A tyrosine in a loop of the target, a bacterial DUF1801 domain-containing protein, lay at the heart of the site studied here, within reach of all three CDR loops of a 116-residue nanobody. The structures and outcomes described below were computed, with each predicted complex judged at its interface, and none was measured.

The target sequence was: MAMKKSVESVSDYISAAPAWARPILRELRRVIRTAAPKAKESISYQMPYYALDGRVAYFGAYQAHCSFHWISSEDKREFSNVLAKARVVGSTLQIPKGEKVPTTLIRRIVQAHVRRNLAKKKK

The nanobody began as: QVQLQESGGGLVQAGGSLRLSCVASGRTSSNSARVWFRQAPGKERKFVAAIDSRGSMYAESVKGRFTISRDNAKNTVHLQMNSLKPEDTAVYYCHSYNGYTLLEYWGKGTQVTVSS

The two are predicted to dock like this:
Amino acid sequence: MAMKKSVESVSDYISAAPAWARPILRELRRVIRTAAPKAKESISYQMPYYALDGRVAYFGAYQAHCSFHWISSEDKREFSNVLAKARVVGSTLQIPKGEKVPTTLIRRIVQAHVRRNLAKKKK
Amino acid sequence: QVQLQESGGGLVQAGGSLRLSCVASGRTSSNSARVWFRQAPGKERKFVAAIDSRGSMYAESVKGRFTISRDNAKNTVHLQMNSLKPEDTAVYYCHSYNGYTLLEYWGKGTQVTVSS
Repeated sequence: MAMKKSVESVSDYISAAPAWARPILRELRRVIRTAAPKAKESISYQMPYYALDGRVAYFGAYQAHCSFHWISSEDKREFSNVLAKARVVGSTLQIPKGEKVPTTLIRRIVQAHVRRNLAKKKK
Repeated sequence: QVQLQESGGGLVQAGGSLRLSCVASGRTSSNSARVWFRQAPGKERKFVAAIDSRGSMYAESVKGRFTISRDNAKNTVHLQMNSLKPEDTAVYYCHSYNGYTLLEYWGKGTQVTVSS
């Protein structure tokens, strides 16, 4: 079922998503908000977005998976062992329909993004 | 449904400029988000810039040098690339995501080559 209404908040986005995606999207939201409680939550590029002194994360639903964006080159170096076991396609961590959110990995990536954003702000 | 066509790539010397265009055709919305990605040889596709009805966003490596803009009358998004560097060499792809249908579309890409 396609989304029918205007999406102006992350709550609206999740409510309008297909039933299979909602638990995945709710978990992604929970993990990001817990890992980066000061990050500003909004809709950007028609999907959930988080910023704190720069970009922290996007996530969204597609036809057959949800995605967490964006996995940086620094992320790939720092989390190489764990990312090797995850479904990373390009700069996207994909969570196929019916699969579990890799909660610990996402928390660590979000914390790393926040840390790096703060370090750049001090320069 | 939606087709994206990039143009404006080419060969340019470092310090030069190029302007890329992405024309959308088919069942499109003038308010749909559009994103530029790039992929260097042997590397992964990376985010460059995005624009939607609420504003624009840039990768840190291109901030201050690249400007994304939209011409709604022509269903076209542009990427003005100034102060080009050899590390900007890549195939540049246009991408569109629809948060209502959950469909995404990719163009075929346009080559940008920056020589030293």

Residues were numbered sequentially along each chain, without an antibody numbering scheme. Initially, the binder's Ala33, Val35, Asp52, His95 and Tyr97 surrounded that tyrosine, the target's Tyr45. Each round altered the parent sequence, meaning the best nanobody found up to that point.

The first round tested Gly99Val, which was predicted to worsen binding. The backbone of this CDR3 glycine had hydrogen-bonded to the target's Gln46, whereas the variant could not be placed reliably on the target. A branched side chain may have crowded the loop or restricted its turn. Glycine was retained.

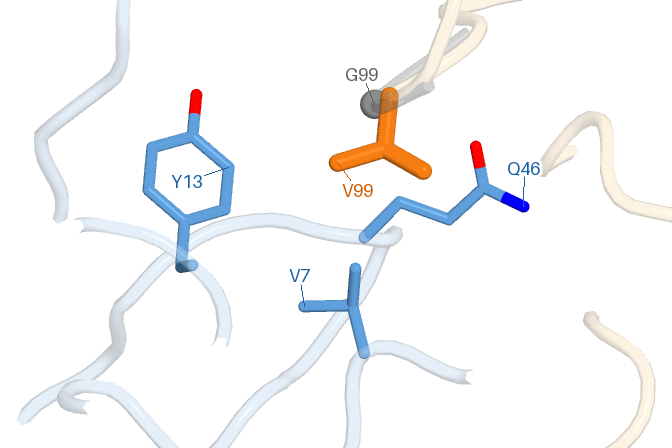
Gly99Val near the target's Val7, Tyr13 and Gln46, with the old side chain in gray, the new one in orange and target residues in blue. The close-ups each come from a single predicted structure, whose polar contacts are dashed; a bond that most other predictions lack is treated as absent in the text.

Carrying Val35Ile/Leu102Tyr/Leu103Ile, the binder was expected to attach more firmly. In CDR3, Leu102 had rested against the target's Met3, Pro18, Ala61 and Tyr62. Tyrosine lay against Tyr13, Ala16, Ala17, Pro18 and Ala61, and hydrogen-bonded to the backbone of Tyr13 and Ala17. Ile103 preserved contact with the target's Gln63, although the binder's Thr101 lost its bond there, and CDR1 position 35 lost steady contact with the target's Tyr45. The tyrosine offered a plausible explanation, but no swap was isolated. All three entered the parent sequence.

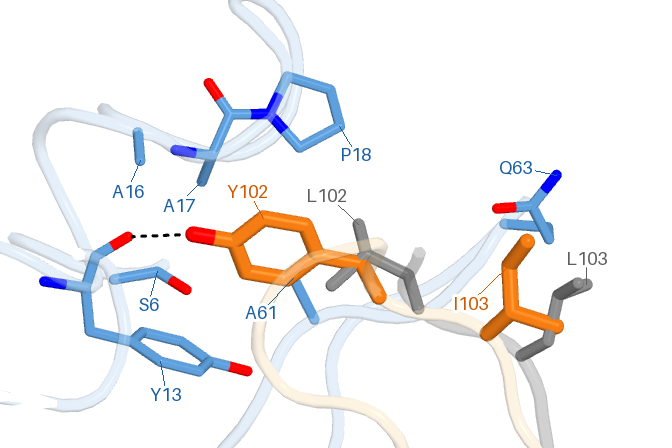
Leu102Tyr and Leu103Ile beside the target's Tyr13, Ala17, Pro18 and Gln63.

With Gly55Asp/Glu104Asp, the modelled complex seemed about as tightly bound as before. Asp55 in CDR2 only grazed the target's Tyr45, and the shorter acid at CDR3 position 104 still leaned on the target's Tyr62. A new backbone hydrogen bond from the binder's Asn31 to the target's Gln46 brought no evident benefit, and neither swap was kept.

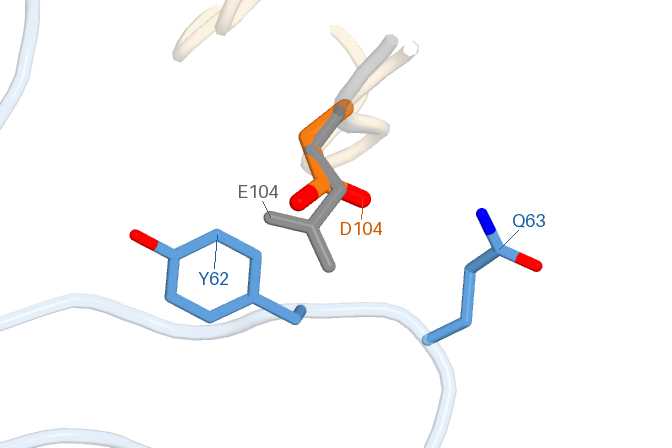
Glu104Asp beside the target's Tyr62 and Gln63.

The fourth round introduced Tyr100Thr/Tyr102Ser, which weakened predicted binding. Tyr100 had lain against the target's Val7, while threonine merely brushed that region. Ser102 gave up the tyrosine's backbone partners and contacted only the target's Tyr62. Small side chains probably left these surfaces uncovered, though the swaps' shares of the loss could not be separated. Both tyrosines stayed.

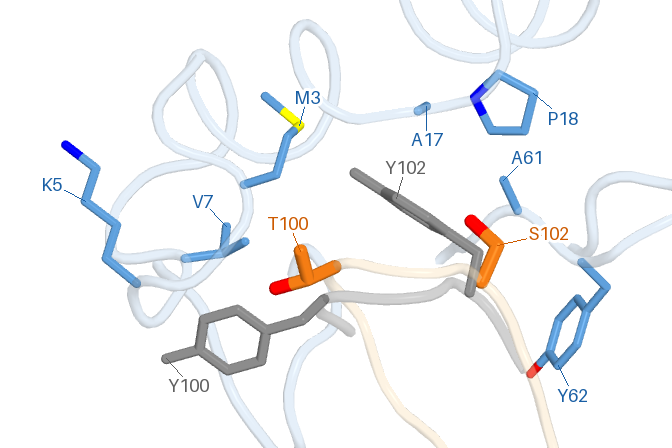
Tyr100Thr and Tyr102Ser near the target's Val7, Ala17, Pro18 and Tyr62.

Carrying Tyr102Arg, the binder was predicted to hold less firmly. Arginine reached the target's Ala17, Pro18, Ala61 and Tyr62 and bonded to the backbone of Ala16, but lost the tyrosine's bonds to Tyr13 and Ala17. A flexible, charged chain apparently suited this largely nonpolar patch less well than a rigid ring with a hydroxyl, and it was discarded.

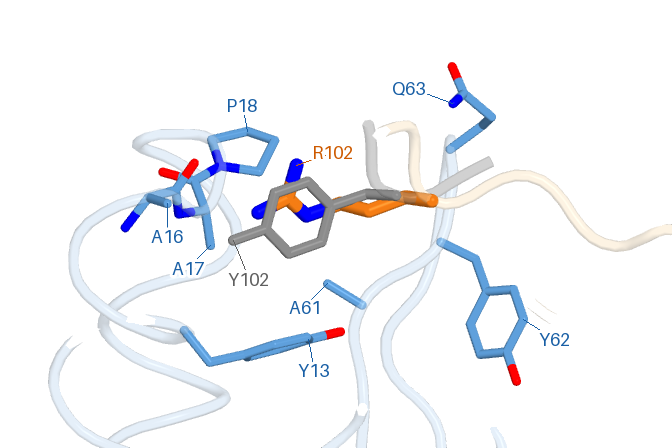
Tyr102Arg among the target's Tyr13, Ala16, Ala17 and Pro18.

With Ala33Asn, the computed complex appeared more tightly bound. Both residues at this CDR1 position sat against the target's Tyr45, but the binder's nearby Asn31 now hydrogen-bonded to the target's Gln46. The larger, polar side chain may have helped position the loop for that bond. Asn33 joined the parent sequence.

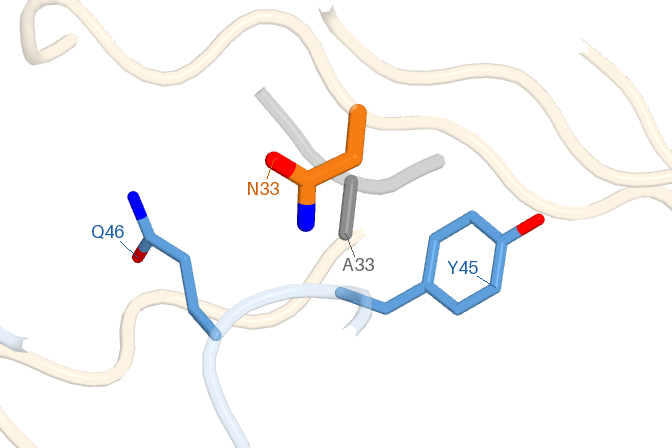
Ala33Asn beside the target's Tyr45 and Gln46.

The seventh round combined Ser32Thr/Ser96Asn/Glu104Asp, which left predicted binding essentially unchanged. Neither position 32 in CDR1 nor position 96 in CDR3 engaged the target steadily before or afterwards, and Asp104 again kept contact with the target's Tyr62. The binder's Tyr100 also reached the target's Lys4, to little apparent effect. The parent sequence stood.

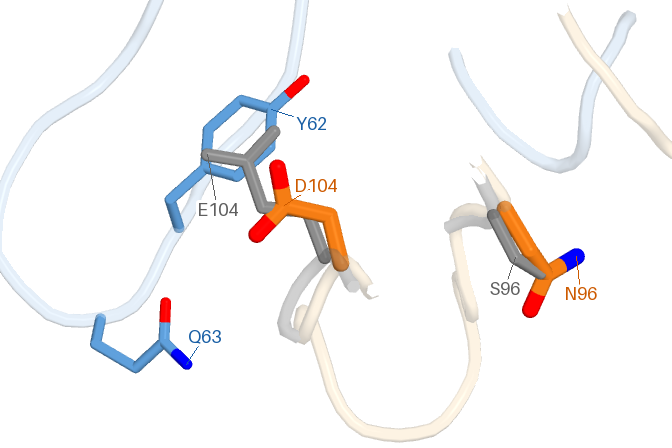
The Glu104Asp and Ser96Asn swaps, shown with the target's Tyr62 and Gln63.

Carrying Ala50Leu/Ser96Asn, the binder was expected to grip more firmly. Neither original residue had made steady contact, but Leu50 in CDR2 now pressed against the target's Tyr45, and the backbone of Asn96 hydrogen-bonded to it. The binder's Met57 also regained contact with the target's Tyr49. Leucine plausibly filled space beside the aromatic ring, yet it was never tested without Asn96, so the gain belonged to the pair. Both were adopted.

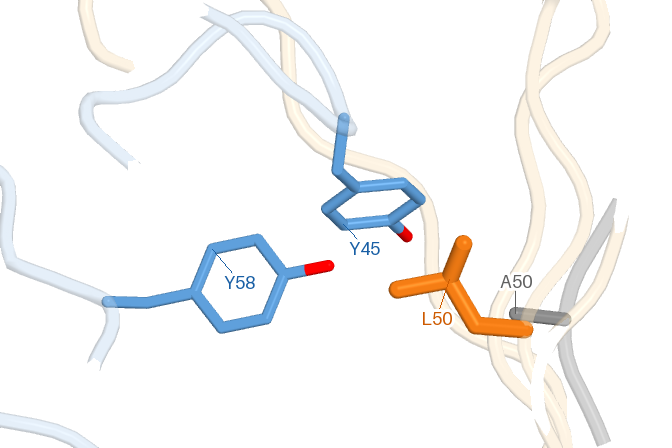
Ala50Leu with the target's Tyr45 and Tyr58.

With Tyr97Lys, the modelled complex seemed far more loosely bound. Tyr97 in CDR3 had nestled among the target's Tyr45, Gln46, Met47 and Tyr62 while hydrogen-bonding to Tyr13 and the backbone of Ala61. No dependable binding arrangement emerged for the variant, presumably because lysine could not reproduce that combination of a flat ring and a precisely placed polar tip. The swap was dropped.

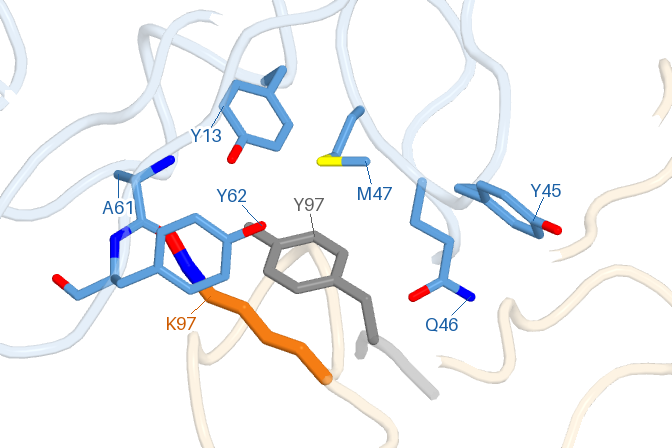
Tyr97Lys among the target's Tyr13, Tyr45, Met47, Ala61 and Tyr62.

The tenth round brought Arg34Leu/Asp52Trp/Tyr97Met, which greatly worsened predicted binding and left the binder's placement uncertain. Besides removing Tyr97, it replaced a CDR1 arginine that skimmed the target's Tyr45 and a CDR2 aspartate bonded to the target's Ser44 and Tyr45 backbone. Tryptophan could not accept hydrogen bonds as the acid had, but any of the swaps might have been responsible. None was kept.

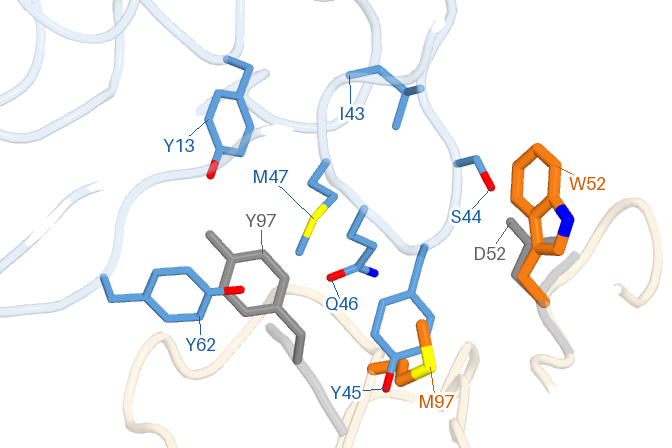
Tyr97Met and Asp52Trp laid onto the parent's pose, near the target's Tyr13, Ser44, Tyr45 and Met47.

Carrying Tyr97Phe, the binder was predicted to attach far less firmly, again without a trustworthy pose. Phenylalanine preserved the ring and removed only the hydroxyl. This suggested that the bonds to the target's Tyr13 and Ala61 backbone were central and that aromatic bulk alone was insufficient. Tyr97 remained.

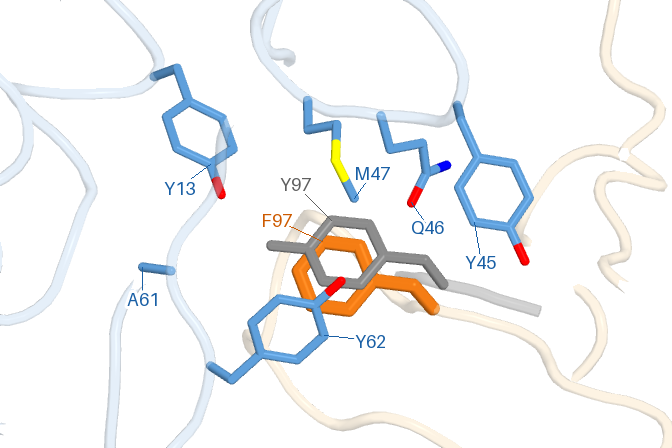
Tyr97Phe among the target's Tyr13, Tyr45, Met47, Ala61 and Tyr62.

With Asp52Tyr/Tyr102Ile, the computed complex appeared much looser, and its geometry was unresolved. The pair removed both the acid bonded to the target's Ser44 and Tyr45 and the hydroxyl bonded to its Tyr13 and Ala17. Losing polar anchors in two loops probably explained the result, though their contributions were inseparable. Both swaps were rejected.

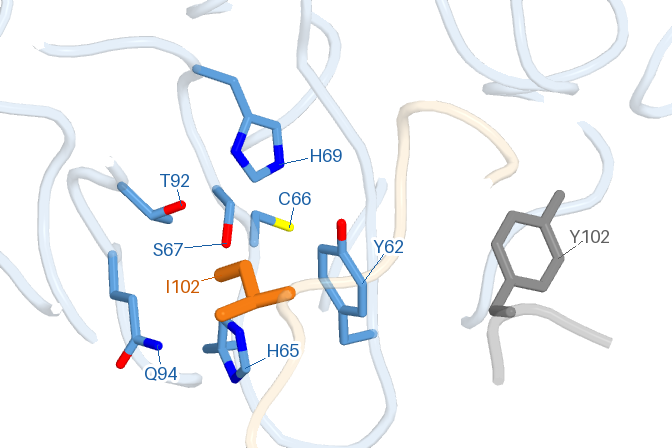
Tyr102Ile laid onto the parent's pose, with the target's Tyr62, His65, Cys66 and Ser67.

The thirteenth round tested Arg54Asn, which made little difference to predicted binding. This CDR2 arginine had only lightly met the target's Ser42 and Ile43, and asparagine was similarly peripheral to Ile43 and Ser44. Neither length nor charge seemed to matter much at this edge, and the parent sequence kept its arginine.

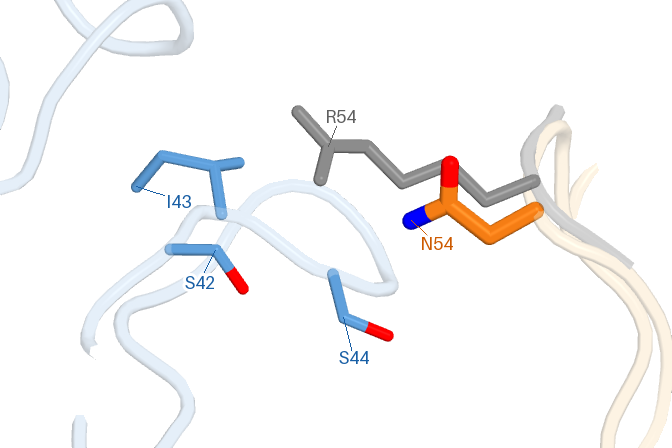
Arg54Asn beside the target's Ser42, Ile43 and Ser44.

Carrying Gly99Lys, the binder was expected to hold far less firmly. The glycine backbone by then bonded to both Ser6 and Gln46 of the target, whereas the lysine variant had no convincing pose. Together with the valine result, this implied that the loop needed glycine's small size or backbone freedom, and Gly99 stayed.

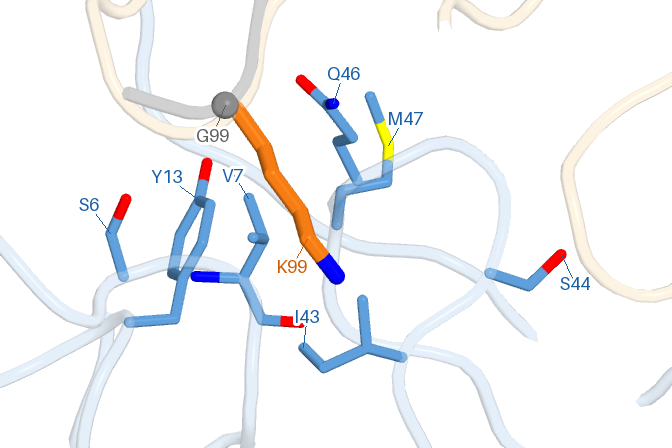
Gly99Lys laid onto the parent's pose, near the target's Ser6, Val7, Tyr13 and Gln46.

With Arg34Gly, the modelled complex seemed far more loosely bound. Both residues made only glancing contact with the target's Tyr45, so direct contacts did not explain the loss. However, the binder's Asn31 no longer bonded to the target's Gln46, hinting that arginine had supported the shape of CDR1. The swap was not retained.

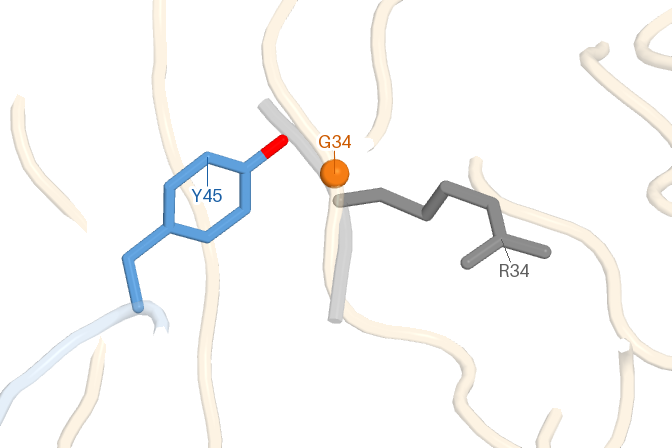
Arg34Gly near the target's Tyr45.

The sixteenth round tested Arg34Trp, which also worsened predicted binding, though less severely. Tryptophan likewise just grazed the target's Tyr45. The binder gained contacts from Asn33, Phe47 and Tyr97 to the target's Gln46, Trp70 and Tyr45, respectively, but again lost the Asn31 bond. Bulk alone apparently could not replace the arginine's support, and the parent sequence was unchanged.

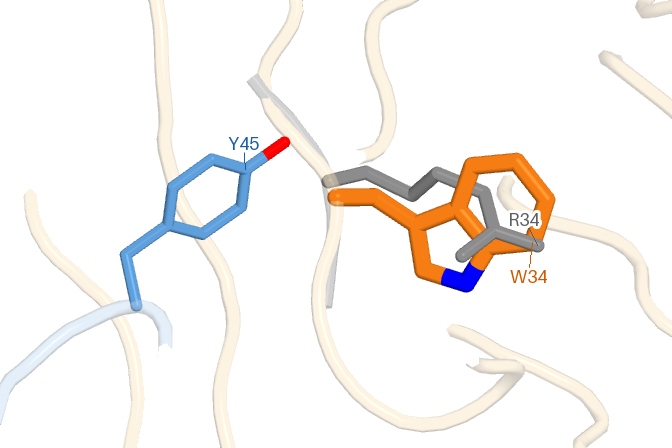
Arg34Trp near the target's Tyr45.

The best design was therefore that of the eighth round, carrying Ala33Asn/Val35Ile/Ala50Leu/Ser96Asn/Leu102Tyr/Leu103Ile. It was predicted to bind far better than the starting nanobody, through a confidently modelled interface.

Its sequence was: QVQLQESGGGLVQAGGSLRLSCVASGRTSSNSNRIWFRQAPGKERKFVALIDSRGSMYAESVKGRFTISRDNAKNTVHLQMNSLKPEDTAVYYCHNYNGYTYIEYWGKGTQVTVSS

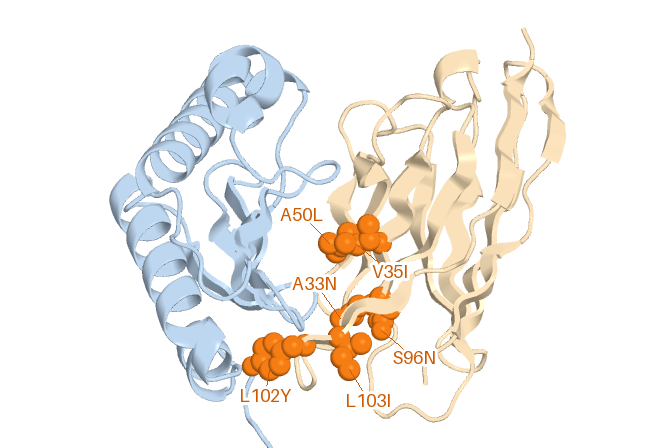
The whole final complex, with the target in pale blue, the binder in pale orange and side chains differing from the start as orange spheres.

Overall, the predictions favored enclosing the target's Tyr45 with the binder's Asn33, Ile35, Leu50 and His95, supported by hydrogen bonds from Asp52 and the Asn96 backbone. In the binder's CDR3, they favored tyrosine with its hydroxyl at 97, glycine at 99, and tyrosine at 102 to cover the target's Ala16 to Pro18 and bond to the backbone there. Arg34 was preferred despite its slight contact, possibly because it helped the binder's Asn31 reach the target's Gln46. Framework contacts, including the binder's Phe37 against the target's Trp70 and Glu44 in a salt bridge with Lys76, were present in both the starting and final designs but went untested, while binder positions 54 and 104 tolerated the polar swaps tried. The predictions argued against adding a side chain at 99 or replacing Tyr97, Tyr102 or Arg34 and, less conclusively because other swaps accompanied them, against aromatic residues at 52 or a small one at 100.